# Mutating a minibinder against a PTS EIIA domain

We began with a 64-residue minibinder, built from a helix and three strands, that had no reliably predicted position on its target. That target was a PTS EIIA type-1 domain-containing protein from Lactiplantibacillus.

The target sequence: MGLFRRHHQFKLKAPVMGMPVDLASVATNEQVRLAIKPTNAEVHSPIHGEVVALNTRAIKLQDLEGHTYWVRLTQALAHATTTLFDWQVRVGDSVSPMTLLGTFDITAVRQAQQAVLVTQTTLTAQAPQREVMTGMVMQS

The starting binder: PPGLVVEVVIVDGDASDEEAEEAIAEILEDAREEYGDNLEYRYYYANVEDEDGPALVVDIYIQQ

Every structure and binding effect here was predicted by computer, not measured. Target residues are labelled as such, and all others belong to the binder.

## Round 1: V6W and E26F

V6W in the first strand and E26F in the helix lowered predicted affinity. Both added aromatic bulk, but neither design had a dependable pose to explain the result. We kept the start.

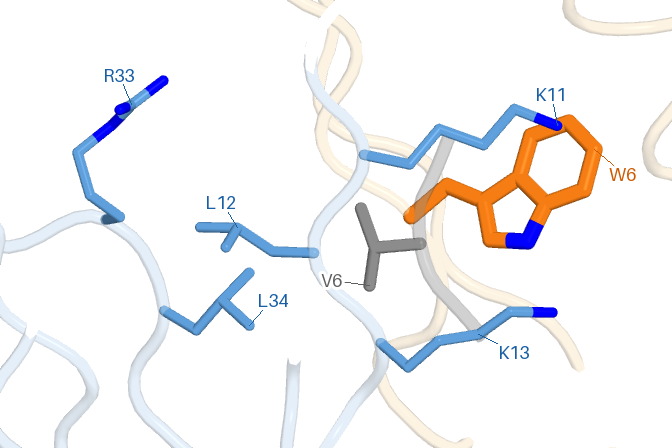
V6W near target L12, R33 and L34, with the old side chain gray, the new one orange and target residues blue. In every panel, a dashed line is a polar contact in that particular model; only those that persist from model to model count as bonds in the text.

## Round 2: Y41F and E51L

With Y41F in the second strand and E51L in a loop, predicted affinity was about unchanged. Removing a hydroxyl and a negative charge left the pose uncertain, and neither mutation was kept.

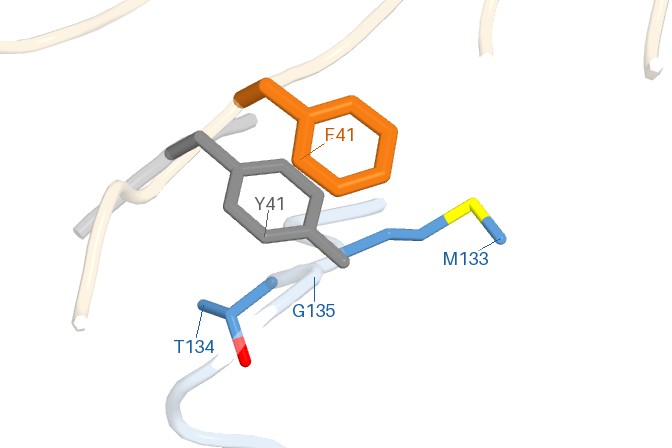
Y41F near target M133, T134 and G135, with the old binder overlaid on the new pose.

## Round 3: V11Q, R32L, Y43L and Y44L

Predicted affinity decreased with V11Q, R32L, Y43L and Y44L. These made the first strand more polar, removed a helix charge and stripped two rings from the second strand. No trustworthy contacts showed which mattered.

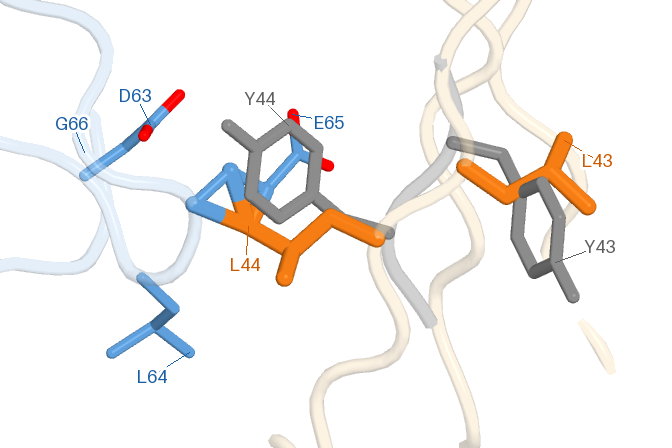
Y43L and Y44L near target D63 to G66, with the old binder overlaid on the new pose.

## Round 4: L4N, V5I, V8F and L39A

L4N, V5I and V8F in the first strand, with L39A in a loop, reduced predicted affinity. The binder still had no settled position, so the cause stayed open.

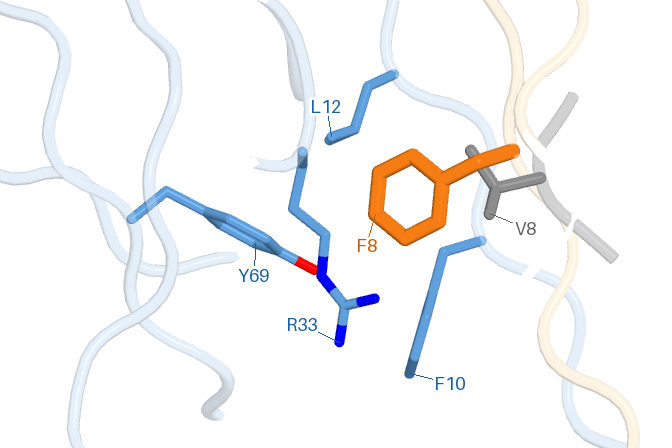
V8F near target F10, L12, R33 and Y69.

## Round 5: G3W and V8Y

Pairing G3W with V8Y decreased predicted affinity. Large rings replaced a flexible loop glycine and a compact strand valine, with no reliable interface to interpret. The start remained the best design so far.

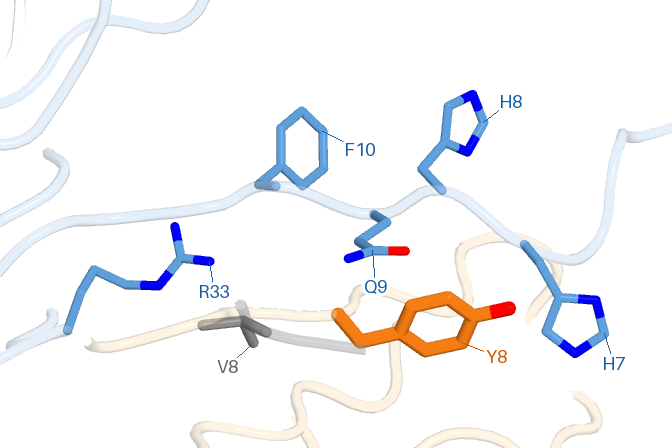
V8Y near target Q9, F10 and R33.

## Round 6: I10H and E49W

With I10H in the first strand and E49W in a loop, predicted affinity fell. The strand became more polar and the loop more hydrophobic, but the placement was too uncertain to say why that hurt.

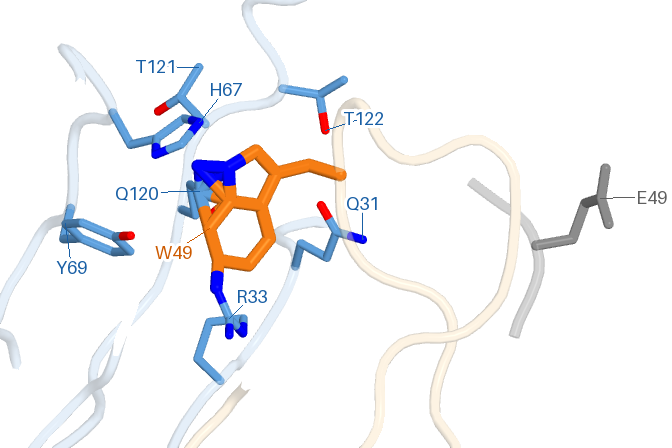
E49W near target Q31, R33 and Y69, with the old binder overlaid on the new pose.

## Round 7: A15L, E34Q, E40P and D50H

Together, A15L, E34Q, E40P and D50H greatly increased predicted affinity. Now we had a credible pose. H50, in a loop, rested against target L123, and Q34, in the helix, grazed target K11. L15 and P40 made no consistent contact.

Those modest contacts hardly explained the gain. Removing three negative charges may have helped, but no mutation was tested alone. We carried all four forward.

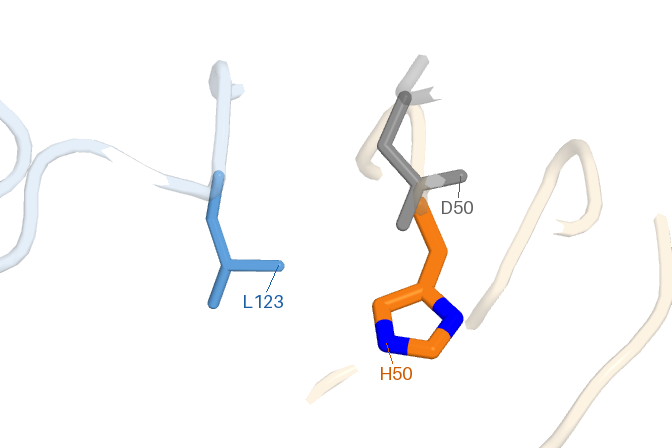
D50H near target L123, with the old binder overlaid on the new pose.

## Round 8: L4E and V6I

Predicted affinity dropped sharply with L4E and V6I, both in the first strand. L4 had made a backbone hydrogen bond with target A14 and nestled against target A14, P20 and I36. V6 had paired with the backbone of target L12 and touched target L34.

The variant lost its well-defined pose. A charge on that hydrophobic patch was a plausible cause, though the larger isoleucine may have contributed.

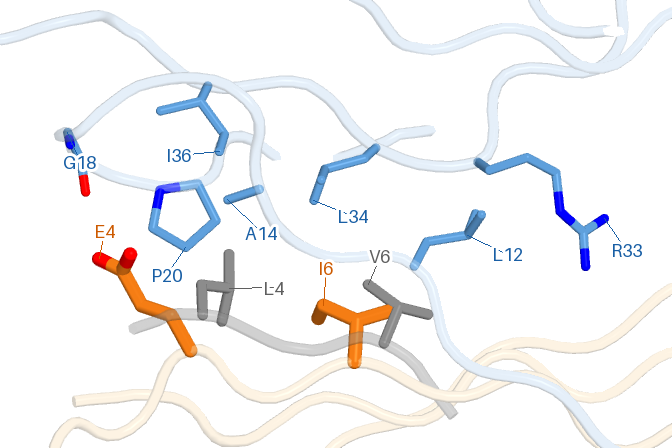
L4E and V6I near target L12, A14, P20 and L34, with the variant overlaid on the earlier pose.

## Round 9: I10S and E22K

I10S and E22K lowered predicted affinity. In the first strand, I10 had paired with the backbone of target H8, whereas S10 paired with target H7 and hydrogen-bonded to target Q9. On the helix, K22 lay closer against target F4 than the glutamate had.

Meanwhile, D12 lost its salt bridge to target R6. The altered pairing may have cost more than the new contacts returned.

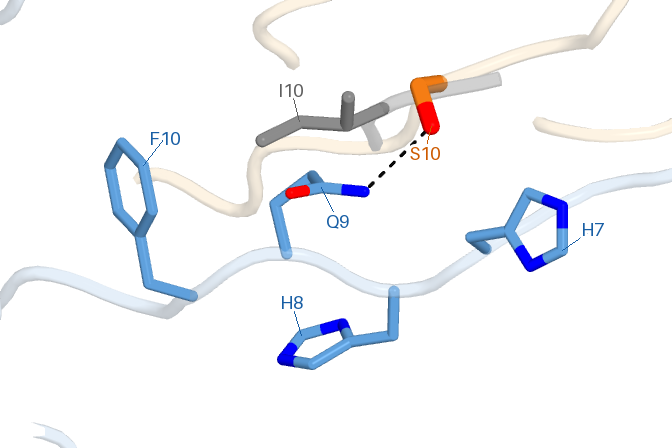
I10S near target H7, H8, Q9 and F10.

## Round 10: A23V and H50D

Predicted affinity rose with A23V and H50D. On the helix, A23 had packed against target F4, while V23 only brushed target R5. The restored D50 touched target L123, as histidine had.

Elsewhere, I10 gained packing with target H8 and V48 with target L123, although E7 lost a salt bridge to target K11. The benefit may therefore have been indirect. Both mutations entered the best design so far.

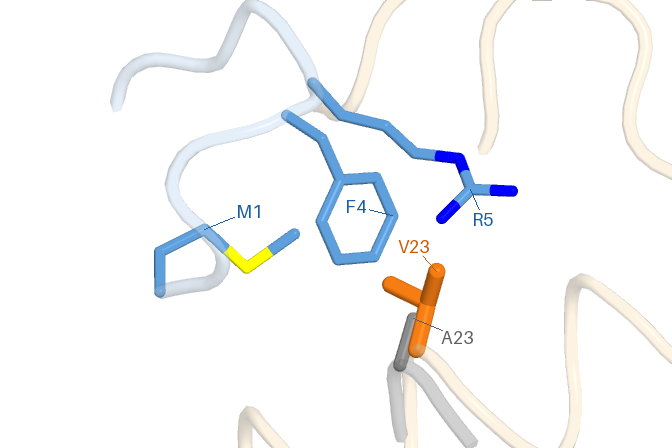
A23V near target M1, F4 and R5.

## Round 11: P40E and R42M

In the second strand, P40E and R42M increased predicted affinity. P40's backbone hydrogen bond to target T134 gave way to a light touch. R42 had formed a salt bridge with target E131 and packed against target M133, whereas M42 paired backbone to backbone with target V132.

The pose shifted, bringing V6 against target L12, Y43 against target L23, and D30 into a hydrogen bond with target G2. Proline lacks a backbone NH and suits strands poorly, so its removal may have eased pairing. We kept both mutations.

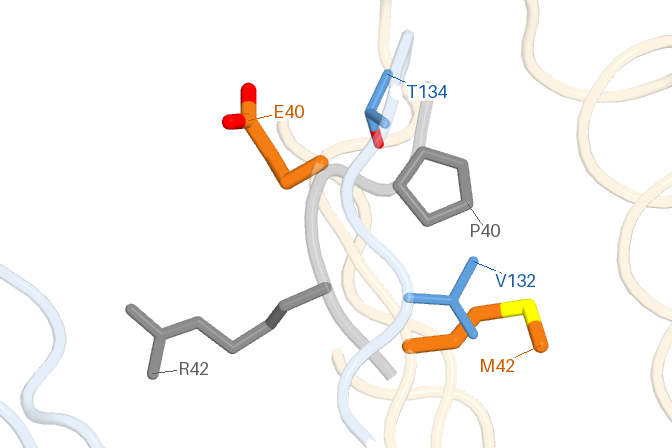
P40E and R42M near target V132 and T134, with the old binder overlaid on the new pose.

## Round 12: E26T and Y43K

With E26T and Y43K, predicted affinity decreased. Helix position 26 touched target L3 either way, so consider the second strand. Y43 had hydrogen-bonded to target D22 and the backbone of target L23, while packing against target L23, P128 and E131.

Lysine lost those hydrogen bonds and the contact with target P128. Even beside acidic residues, a flexible positive side chain seemed a poor substitute for a ring tipped with a hydroxyl.

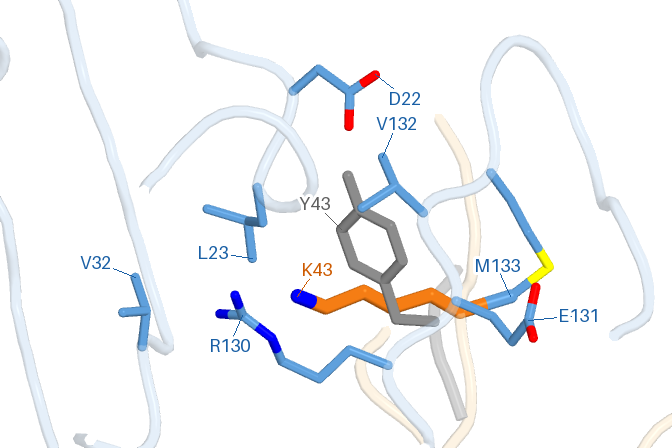
Y43K near target D22, L23 and E131.

## Round 13: V9N and N47H

V9N and N47H brought predicted affinity down. Both positions had only skimmed the target. Now N9, in the first strand, hydrogen-bonded to target H7 and Q9, and H47, in a loop, paired with the backbone of target Q126.

But the binder moved, giving up the V6, D30 and Y43 contacts gained in round 11. The new bonds apparently did not compensate.

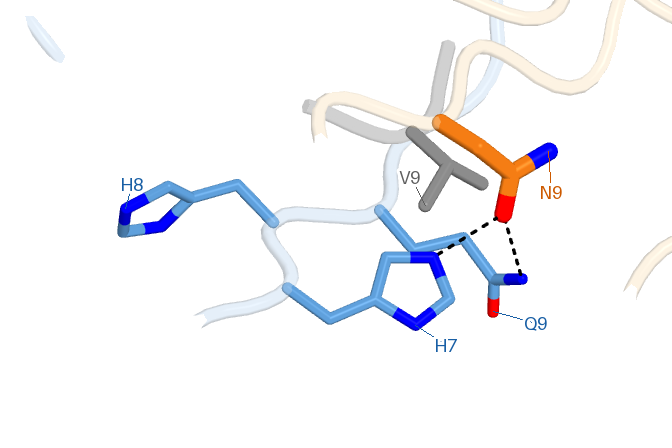
V9N near target H7, H8 and Q9.

## Round 14: V6I, E7A, E21A and A46V

Combining V6I, E7A, E21A and A46V produced a large decrease in predicted affinity. I6 kept the backbone bond with target L12 but no longer packed against it, and A7 lost glutamate's hydrogen bond to target Q9. Helix position 21 stayed off the interface, and loop position 46 stayed at its margin.

As the pose shifted, Y43 left target P128 and Y44 lost its pairing with target Q129. Disturbing both strands may explain the size of the drop.

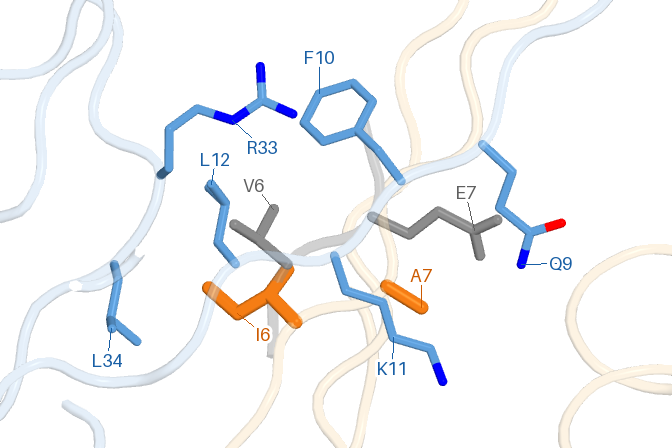
V6I and E7A near target Q9, K11, L12 and L34.

## Round 15: M42V, Y43H, A46N and D50N

M42V, Y43H, A46N and D50N reduced predicted affinity. V42 lost the backbone pairing with target V132. H43 hydrogen-bonded to target E131 but gave up tyrosine's contacts with target D22, L23 and P128, perhaps for lack of reach.

In the loop, N46 gained a backbone hydrogen bond to target Q129 and N50 grazed target L123, seemingly too little to offset those losses.

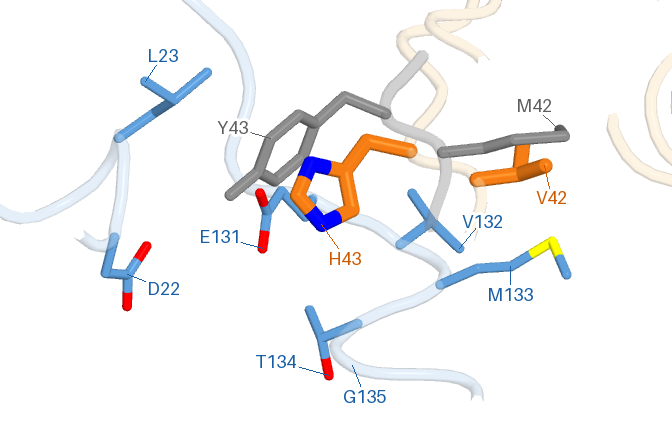
M42V and Y43H near target D22, L23, E131 and V132.

## Round 16: L15E and Y41M

After L15E and Y41M, predicted affinity fell steeply. L15, in a loop, had brushed target R5, and glutamate made no lasting contact despite its complementary charge. Y41 had lightly touched target P20 and E131 to T134, while M41 only grazed target M138.

The binder shifted, separating D30 from target G2 and Y43 from target L23 and P128. Lightly contacting residues may thus have helped position the others.

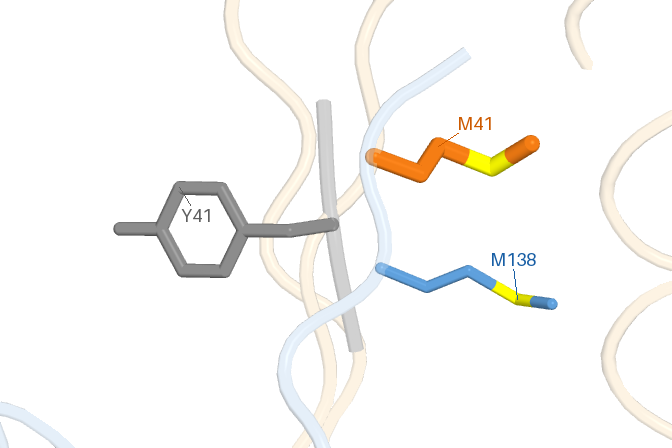
Y41M near target M138, with the old binder overlaid on the new pose.

## Round 17: E21K and V48A

E21K in the helix and V48A in a loop greatly decreased predicted affinity. Local contacts explained little: position 21 had no stable partner before or after, and V48 had merely skimmed target Q126.

Yet the pose changed. Despite new packing, including L4 against target A14, V6 lost its packing with target L12, Y43 its packing with target L23, and Y44 its backbone bond with target Q129.

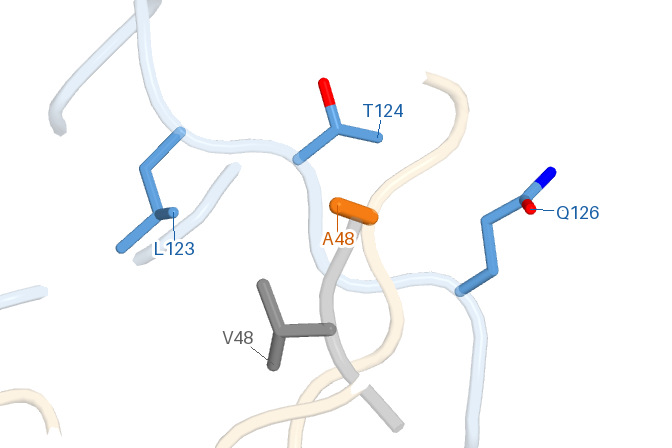
V48A near target L123, T124 and Q126.

## Round 18: M42H and A46Y

With M42H and A46Y, predicted affinity dropped a long way. H42 lost the backbone pairing with target V132. In the loop, Y46 reached beyond alanine to hydrogen-bond with target Q31 and R33.

In the shifted pose, D12 lost its salt bridge to target R6, I27 its packing with target L3, and D30 its bond to target G2. Gains at the loop may have come at the expense of holding the target's N-terminal segment.

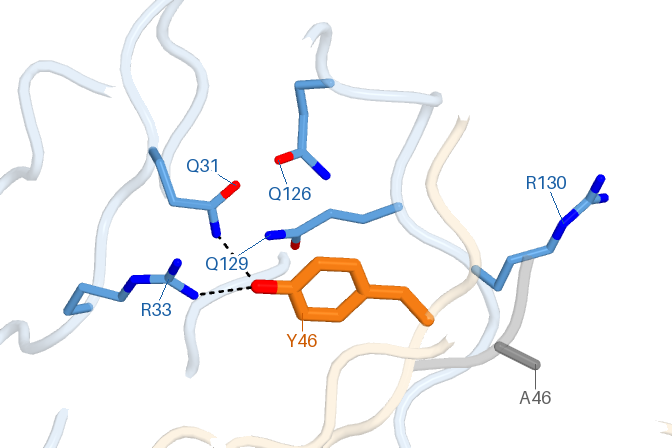
A46Y near target Q31, R33 and Q126, with the old binder overlaid on the new pose.

## Round 19: V6L, L15I, A46H and V57Q

V6L, L15I, A46H and V57Q lowered predicted affinity. L6 retained its contacts with target L12 but packed against target R33 in place of L34. The other mutated positions remained peripheral.

The pose moved, and although E7 gained a salt bridge to target K11, V8 lost packing with target R33, as did Y43 with target L23 and P128. Extra bulk at position 6 or 46 may have displaced the binder.

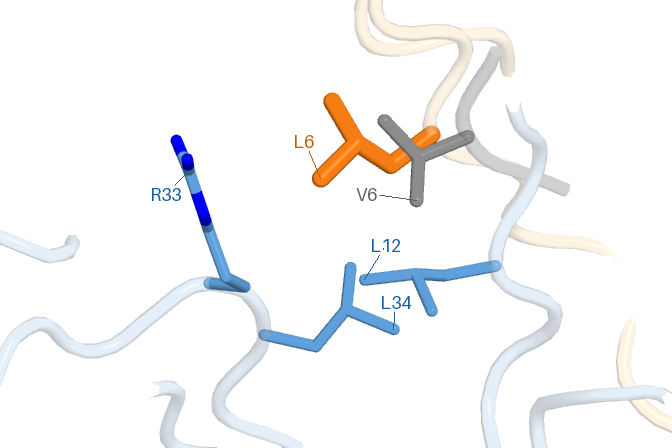
V6L near target L12, R33 and L34.

## What this target wants from a binder

The best design overall came from round 11. It differed from the start by A15L, A23V, E34Q and R42M, and had far higher predicted affinity and a confidently modelled interface.

Its sequence: PPGLVVEVVIVDGDLSDEEAEEVIAEILEDAREQYGDNLEYMYYYANVEDEDGPALVVDIYIQQ

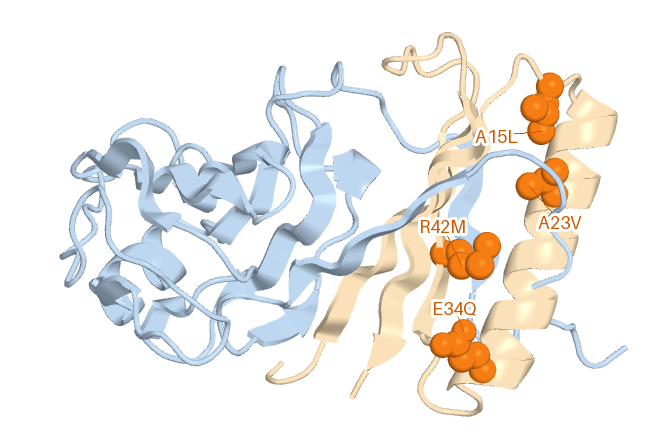
The final complex, with the target pale blue, the binder pale orange and side chains that differ from the start as orange spheres.

So what did the predictions favor? First, backbone pairing: binder residues 4, 6, 8, 10 and 12 ran along target A14, L12, F10, H8 and R6. The preferred side chains were hydrophobic leucine at 4, compact valines at 6 and 8, and isoleucine at 10, with D12 supplying a salt bridge.

Second, they favored another paired strand, with M42 and Y44 bonded to the backbone of target V132, R130 and Q129. Tyrosines at 43 and 45 combined ring packing with hydrogen bonds. Around these strands, V23, E26 and I27 on the helix held target L3, while D59 and Y61 engaged target R33.

Finally, they disfavored variants with a polar residue at 4, larger side chains at 6, 8 or 46, or replacements for Y43. Those mutations always had companions, so these remain inferences. Above all, the predictions favored preserving the pose, since new hydrogen bonds repeatedly failed to make up for established contacts that were lost.